A phenylalanine sits on a helix at the heart of this binding site, with arginines on one side and a stretch of beta strands nearby. It belongs to the target, a DUF84 family protein from Acidobacteriota, or possibly one domain of it. All structures and binding effects here are predicted by computation, and none has been measured.

Target sequence: MARTLRDFLGGYQRGIEVCVAGTLPEELFGVRDAFRRFFHDSLDRPVPVAVVPHEVEMPLRGLAGSDEEAIERARVEARRLEERLPGTYHFYVATEFCTQAVPIAGRTRWFVRGWSAVVGPGGEAWGASGAVQLPAGLSGDESPPSTGLHAPGTRRAGGTIAALTGGLETRRSATALATLHAISTLFYGVLESHPGLPR

Starting minibinder, 84 residues: RRIDLIEEAKKNLEYLRENFPDLPDDVTKDEVRDFLLELLRLFLRNAEYISPEELEEIREIFPEVFRELFGDDYDFDEIFEELA

Here is the predicted structure of the unmutated complex.
């Protein structure tokens, strides 16, 4: 039984195997960044992380219309991977990006962010990236933005997030942050189930 | 049961072929190279039931695709010897 976060994480010193839904390299490497950061900072040496992409059939493509929709898509994808490949990987991860409407100052404002679902020991958890507001010209007051935000040149430069932040954040870095938050929540939930965690 | 290691290796190599010409600006070729090597090591290390025939197929396919993508002659003997 693990008594500290460091003790729990030490079970992965031989390497971490992560199954990732989808085929976008920026998301694959974003997930890899999150696991490398979480375990590297928790151990005295780098832990090898292998991420393996797998396609998952999804009827919808592009930005989800809300946080709830993105979360559900990611959850279903990660669970489908685990069900298809049980016991083969330590973790199963899917990410989805969305627009989310927020009423601010009497108007609907739209934000873009990513969500990550991580399935692993102890269950599942979710995490979000930071949110970036869409300019009014790219969204209607009463409707979500069109799929035109995924123009080909935009993906290569780091996606919608990069376009909105001038490259300071990308689809890769947003995926990494969302996944890091999900990993943290997953392990924090395990530690809560085992009272005695040092502060 | 266990993943079909030959089919999984081929799938990941094809994934790299398909995505390598169109990488996002913030994913480097060195990172893809390291990813490929780590992937190979983890599959071979965790595949307790690799047949000699499957191992020979991996020994042929993996270095060929690696050379196609990166153009260097990486010495894969160390990786394959670790599993012998």
């Amino acid at each position: 039984m693990a008594r500290t976060l460091r003790d729990f994480l030490g079970g992965y010193q031989r390497g971490i195997e992560v199954c990732v839904a989808g085929t976008l390299p920026e998301e694959l490497f974003g997930v890899r960044d999150a696991f490398r950061r979480f375990f590297h900072d928790s151990l005295d040496r780098p832990v090898p992380v292998a991420v393996v992409p797998h396609e998952v059939e999804m009827p919808l493509r592009g930005l989800a219309g809300s946080d709830e929709e993105a979360i559900e898509r990611a959850r279903v994808e990660a669970r489908r991977l685990e069900e298809r490949l049980p016991g083969t990987y330590h973790f199963y991860v899917a990410t989805e990006f969305c627009t989310q409407a927020v009423p601010i100052a009497g108007r609907t404002r739209w934000f873009v962010r990513g969500w990550s679902a991580v399935v692993g020991p102890g269950g599942e958890a979710w995490g979000a990236s930071g949110a970036v507001q869409l300019p009014a010209g790219l969204s209607g007051d009463e409707s979500p933005p069109s799929t035109g935000l995924h123009a080909p040149g935009t993906r290569r430069a780091g996606g919608t997030i990069a376009a909105l932040t001038g490259g300071l954040e990308t689809r890769r870095s947003a995926t990494a942050l969302a996944t890091l938050h999900a990993i943290s929540t997953l392990f924090y939930g395990v530690l809560e189930s085992h009272p005695g965690l040092p502060r | 049961r266990r993943i079909d290691l030959i089919e999984e290796a081929k799938k990941n190599l094809e994934y790299l072929r398909e995505n390598f010409p169109d990488l996002p600006d913030d994913v480097t070729k060195d990172e893809v190279r390291d990813f490929l090597l780590e992937l190979l090591r983890l599959f071979l290390r965790n595949a307790e039931y690799i047949s000699p025939e499957e191992l020979e197929e991996i020994r042929e396919i993996f270095p060929e695709v690696f050379r196609e993508l990166f153009g260097d002659d990486y010495d894969f003997d160390e990786i394959f010897e670790e599993l012998a």

That phenylalanine is the target's Phe29, initially met by the binder's Val27, Val32 and Phe35. Each round alters the template, the best design so far, and is compared with it. Substituted residues are always the binder's.

## Round 1: Pro24 and Leu42

The substitutions are Pro24 to Lys and Leu42 to Met. Pro24, in helix 1, rests against the target's Pro25 and Glu26, while Leu42, in helix 2, touches its Glu17 and Ala50. Predicted affinity falls sharply. The complex cannot be modelled reliably, and either change could be responsible.

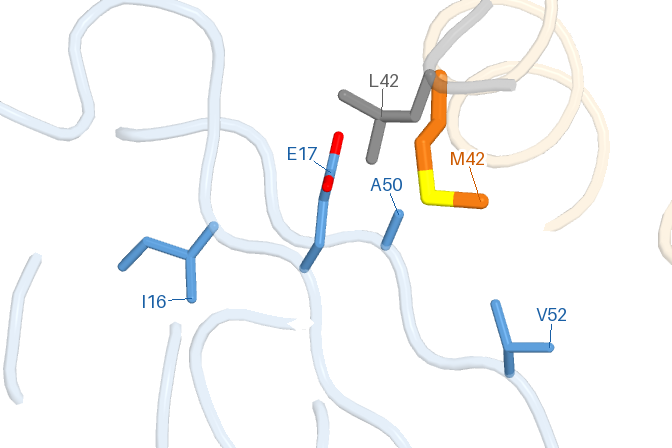
Leu42 to Met near target Glu17, Ala50 and Val52, with the old side chain gray, the new one orange and target residues blue. In every panel, a dashed line is a polar contact in that particular model; only those that persist from model to model count as bonds in the text.

## Round 2: Pro24 and Val27

Pro24 to Lys now comes with Val27 to Ala, in the loop that touches the target's Phe29. The pair is expected to reduce affinity greatly. No dependable binding arrangement emerges. Alanine offers the ring less nonpolar surface, though the lost proline may matter too.

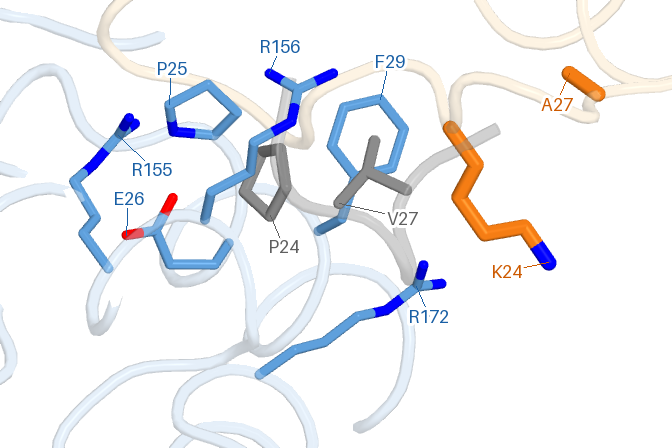
Pro24 to Lys and Val27 to Ala, overlaid on the template's pose near target Pro25, Glu26 and Phe29.

## Round 3: Leu23 and Val27

Leu23 to Phe joins Val27 to Thr. Leu23, in helix 1, touches the target's Pro25 and hydrogen-bonds through its backbone to Arg156. Predicted affinity falls, and the binder's placement becomes uncertain. Phenylalanine may crowd its neighbors, or threonine's hydroxyl may suit the target's Phe29 poorly.

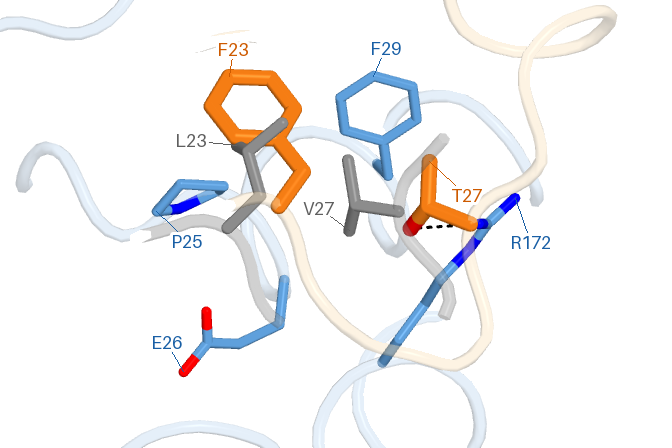
Leu23 to Phe and Val27 to Thr near target Pro25, Glu26 and Phe29.

## Round 4: Lys29

Lys29 to Val changes a helix 2 residue with no lasting target contact. It is expected to reduce affinity. Valine also stays clear of the target, so contacts offer no explanation, but its branched side chain may destabilize the helix.

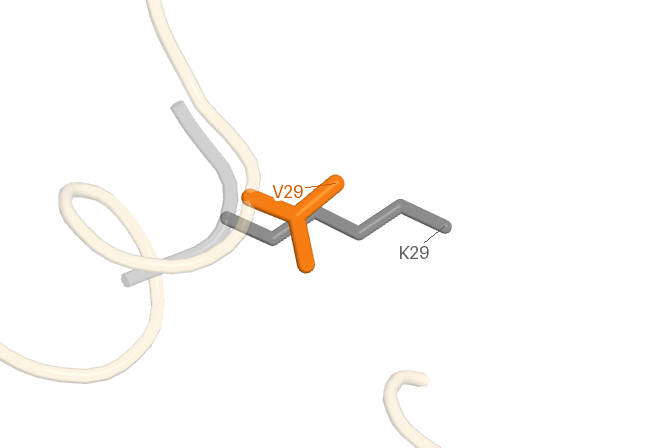
Lys29 to Val, with no target residue close enough to draw.

## Round 5: Pro24 and Glu38

Pro24 to Arg accompanies Glu38 to Trp. Glu38, in helix 2, forms a salt bridge with the target's Arg32. Predicted affinity drops steeply, leaving no trustworthy model of the complex. Tryptophan cannot supply that charge pairing, which may compound the proline's removal.

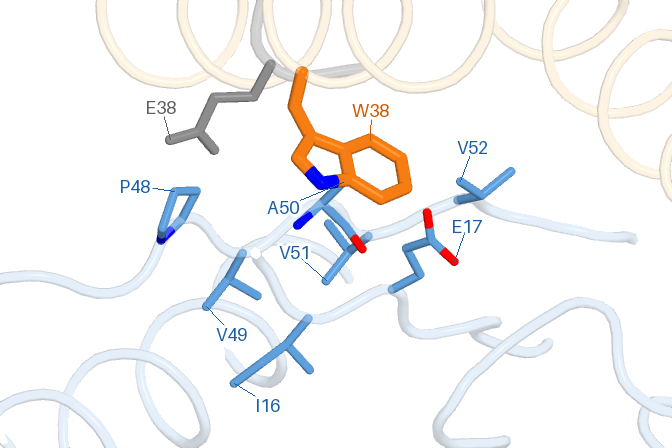
Glu38 to Trp, overlaid on the template's pose near target Pro48, Val49 and Ala50.

## Round 6: Pro24 and Asp25

Pro24 to Lys is paired with Asp25 to Lys. Asp25, in helix 1, holds the target's Arg156 through a salt bridge and a backbone hydrogen bond. A large fall in predicted affinity follows, again without a reliable pose. Lysine could repel Arg156. Every variant with a basic residue at 24 has fared badly, suggesting that proline's rigidity or neutrality matters, although that change is never made alone.

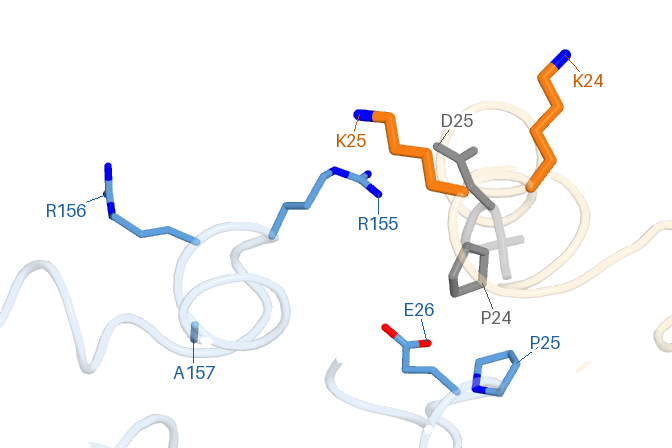
Pro24 to Lys and Asp25 to Lys near target Pro25, Glu26, Arg155 and Arg156.

## Round 7: Asp26

Asp26 to Ile replaces a helix 1 residue that hydrogen-bonds to the target's Thr170 and, through its backbone, to Arg172. Predicted affinity rises, and this variant becomes the template.

The binder shifts, bringing Ile26 against the target's Pro25, Glu26 and Ala157. Binder Lys11 now touches target His54, and binder Asn12 bonds to the backbone of target Val51, while binder Asp25 gives up its backbone bond to Arg156. A nonpolar side chain probably suits the proline and alanine, though the repositioning may contribute as well.

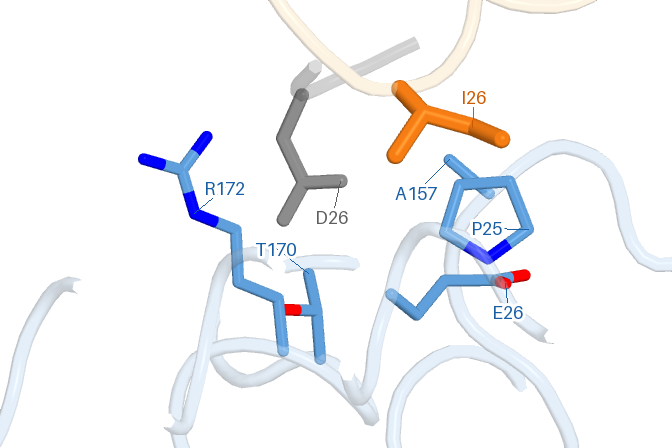
Asp26 to Ile among target Pro25, Glu26, Ala157, Thr170 and Arg172.

## Round 8: Val32 and Glu38

Helix 2 receives Val32 to Ile and Glu38 to Asp. In the shifted pose, Val32 has no persistent target contact, while Glu38 pairs with the target's Arg32 and Arg36 and bonds to its Val49 backbone. The combination is expected to enhance affinity, and both substitutions enter the template.

Asp38 keeps those polar interactions, and binder Asp34 gains a backbone hydrogen bond to target Arg32. The shorter acid may fit more snugly, or Ile32, still without steady target contact, may firm up the binder's fold.

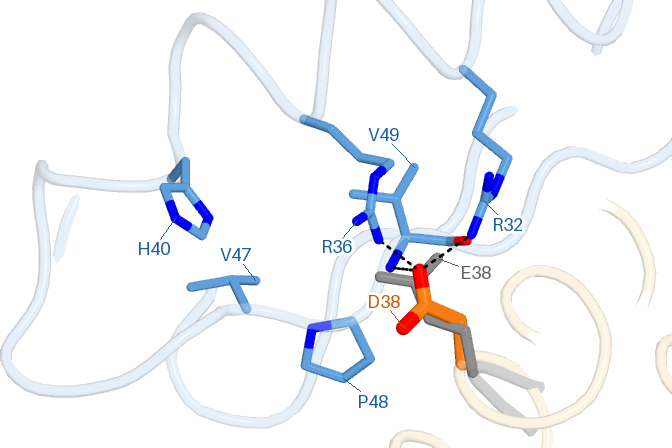
Glu38 to Asp near target Arg32, Arg36, Pro48 and Val49.

## Round 9: Asn12 and Asp38

Asn12 to Gln and Asp38 to Val alter residues that bond to the target's backbone, at Val51 and Val49 respectively. Predicted affinity falls a long way, and no convincing pose remains. Valine cannot pair with the target's arginines, and glutamine may be too long for asparagine's bond.

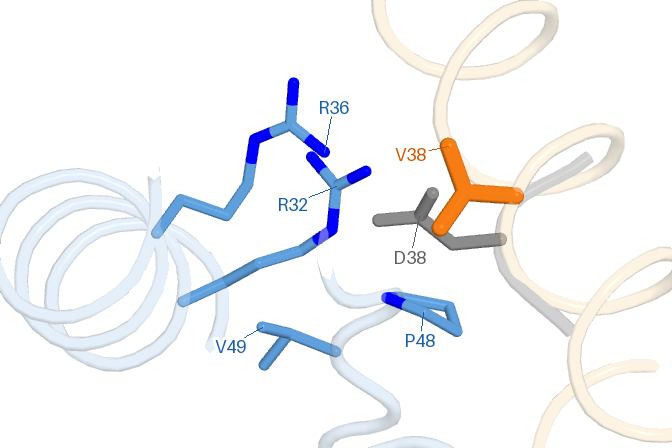
Asp38 to Val, overlaid on the template's pose near target Arg32, Arg36 and Val49.

## Round 10: Asp38 and Glu48

Asp38 to Trp comes with Glu48 to Arg. Both acids pair with target arginines, the loop residue Glu48 with Arg14. This is expected to reduce affinity severely. The binding mode is unresolved, but removing negative charge and adding positive charge plausibly clashes with this basic surface.

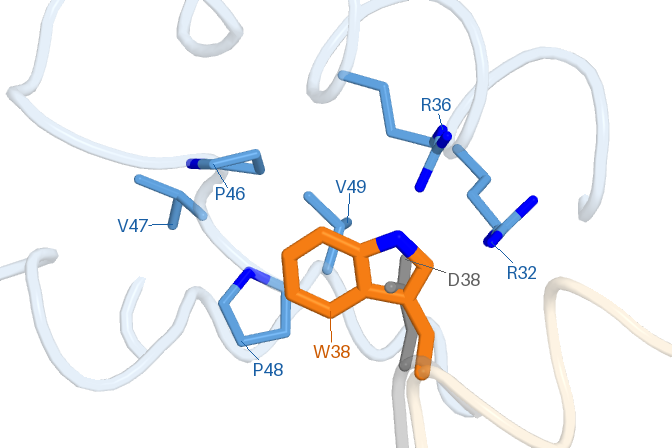
Asp38 to Trp, overlaid on the template's pose near target Arg32, Arg36 and Pro48.

## Round 11: Leu42

Leu42 to Met returns on its own, with the template's leucine now touching the target's Gly15, Glu17 and Pro48. Predicted affinity falls. Methionine lies against target Glu17 and Ala50, and binder Lys11 loses touch with target Val52 and His54. Leucine's compact, branched shape may seat the binder better.

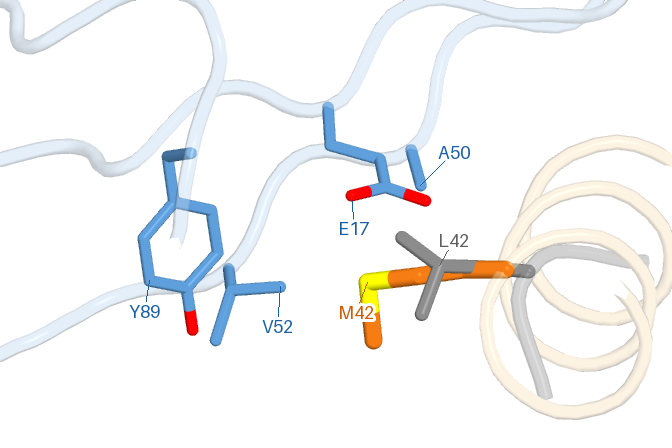
Leu42 to Met near target Glu17, Ala50 and Val52, with the old binder overlaid on the new pose.

## Round 12: Asp4 and Tyr49

Asp4 to Gln, in helix 1, joins Tyr49 to Glu, in a loop. The old residues touch the target's Thr88 and Arg14, respectively. Together the changes are expected to reduce affinity. Gln4 only grazes Thr88, Glu49 finds no stable partner, and binder Asn46 loses hold of Arg14. An aromatic ring may support that arginine better than this acid does.

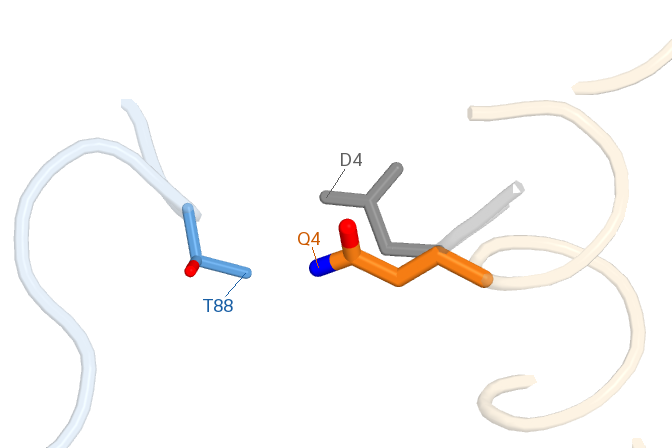
Asp4 to Gln beside target Thr88.

## Round 13: Val27 and Asp38

Val27 to Tyr changes the contact with the target's Phe29, and Asp38 to Lys reverses the charge facing its Arg32 and Arg36. Predicted affinity plunges, and the complex has no reliable model. Charge repulsion is a likely cause, though tyrosine's bulk could also interfere.

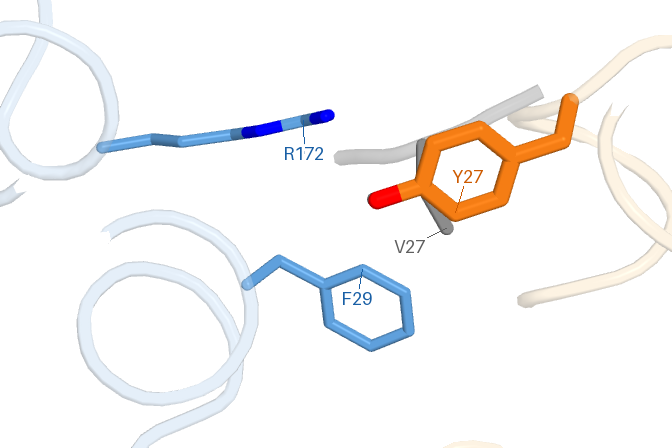
Val27 to Tyr, overlaid on the template's pose near target Phe29 and Arg172.

## Round 14: Arg1 and Asn46

Arg1 to Ser is combined with Asn46 to Met. The terminal Arg1 forms a salt bridge with the target's Glu17, and Asn46, in helix 2, bonds to its Arg14 backbone. Predicted affinity falls heavily. Ser1 makes no lasting contact and Met46 merely brushes Glu17, so the loss may reflect polar links left unreplaced.

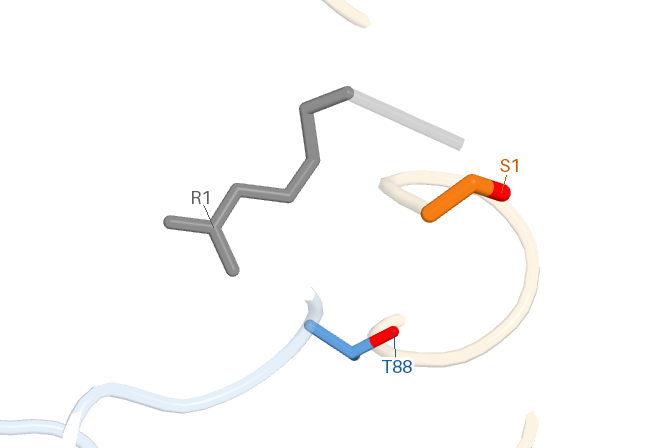
Arg1 to Ser near target Thr88, with the old binder overlaid on the new pose.

## Round 15: Arg41 and Arg45

Helix 2 takes Arg41 to Phe and Arg45 to Tyr. Both touch the target's Pro48, and binder Arg45 also bonds to the backbone of target Gln13 and Pro46. The pair is expected to reduce affinity.

Phe41 touches only Pro48, Tyr45 lacks the Gln13 and Pro46 bonds, and binder Asp34 loses its salt bridges to target Arg32 and Arg36. These losses seem to outweigh any relief from removing a positive charge near the target's own Arg45.

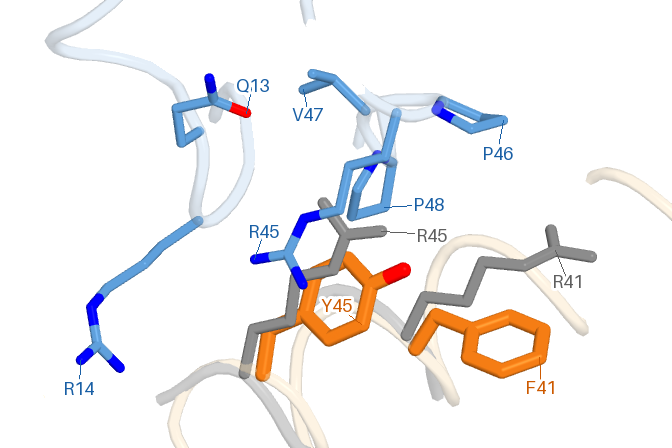
Arg41 to Phe and Arg45 to Tyr near target Gln13, Arg14, Pro46 and Pro48.

## Round 16: Arg1 and Leu42

Arg1 to Lys and Leu42 to Lys both change neighbors of the target's Glu17. Predicted affinity drops markedly. The binder shifts, Lys1 has no steady contact, and Lys42 touches target Glu17 and Ala50 without forming a salt bridge. As with methionine, a long, flexible chain may replace leucine poorly.

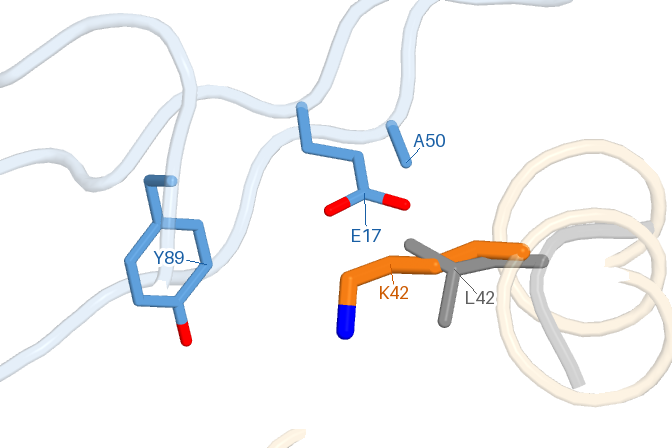
Leu42 to Lys near target Glu17, Ala50 and Tyr89, with the old binder overlaid on the new pose.

## Round 17: Arg1 and Arg41

Arg1 to Ser is paired with Arg41 to Trp, replacing residues that meet the target's Glu17 and Pro48, respectively. Predicted affinity rises sharply, and both substitutions are kept.

The binder shifts again. Trp41 spreads across the target's Arg14, Gly15, Ile16, Glu17, Pro48 and Ala50 and hydrogen-bonds to the Arg14 backbone. Ser1 bonds through its backbone to target Thr88, while binder Arg2 takes up the Glu17 salt bridge. Tryptophan's broad ring and hydrogen-bonding NH, which phenylalanine lacks, offer a plausible explanation, but neither substitution is tested alone.

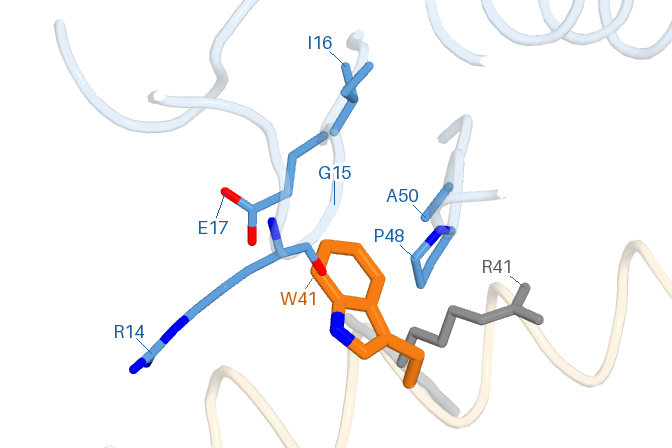
Arg41 to Trp among target Arg14, Ile16, Glu17, Pro48 and Ala50, with the old binder overlaid on the new pose.

## What this target wants

The best design carries Ser1, Ile26, Ile32, Asp38 and Trp41. Its interface is modelled with confidence, and its predicted affinity is far above that of the starting design.

Final sequence: SRIDLIEEAKKNLEYLRENFPDLPDIVTKDEIRDFLLDLLWLFLRNAEYISPEELEEIREIFPEVFRELFGDDYDFDEIFEELA

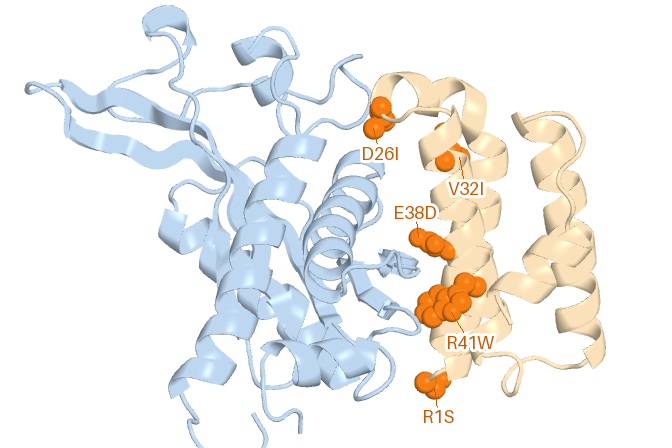
The final complex, with the target pale blue, the binder pale orange and side chains that differ from the start as orange spheres.

The predictions favor nonpolar side chains along the target's helix from Pro25 to Phe29, supplied by the binder's Leu23, Ile26, Val27 and Phe35. They favor acids facing the target's arginines, with Asp38 at Arg32 and Glu31 at Arg172. Over the target's strands around Ile16 and Ala50, they favor Trp41 beside Leu42, with binder Arg2 and Asn46 providing polar partners for target Glu17.

The predictions argue against removing the acid at binder position 38, putting a basic residue in place of Pro24, replacing Val27 with alanine, threonine or tyrosine, or using a long, flexible chain at 42. Most of these warnings rest on paired substitutions and are therefore tentative. Lys29 to Val adds that even a position away from the target can lower predicted affinity.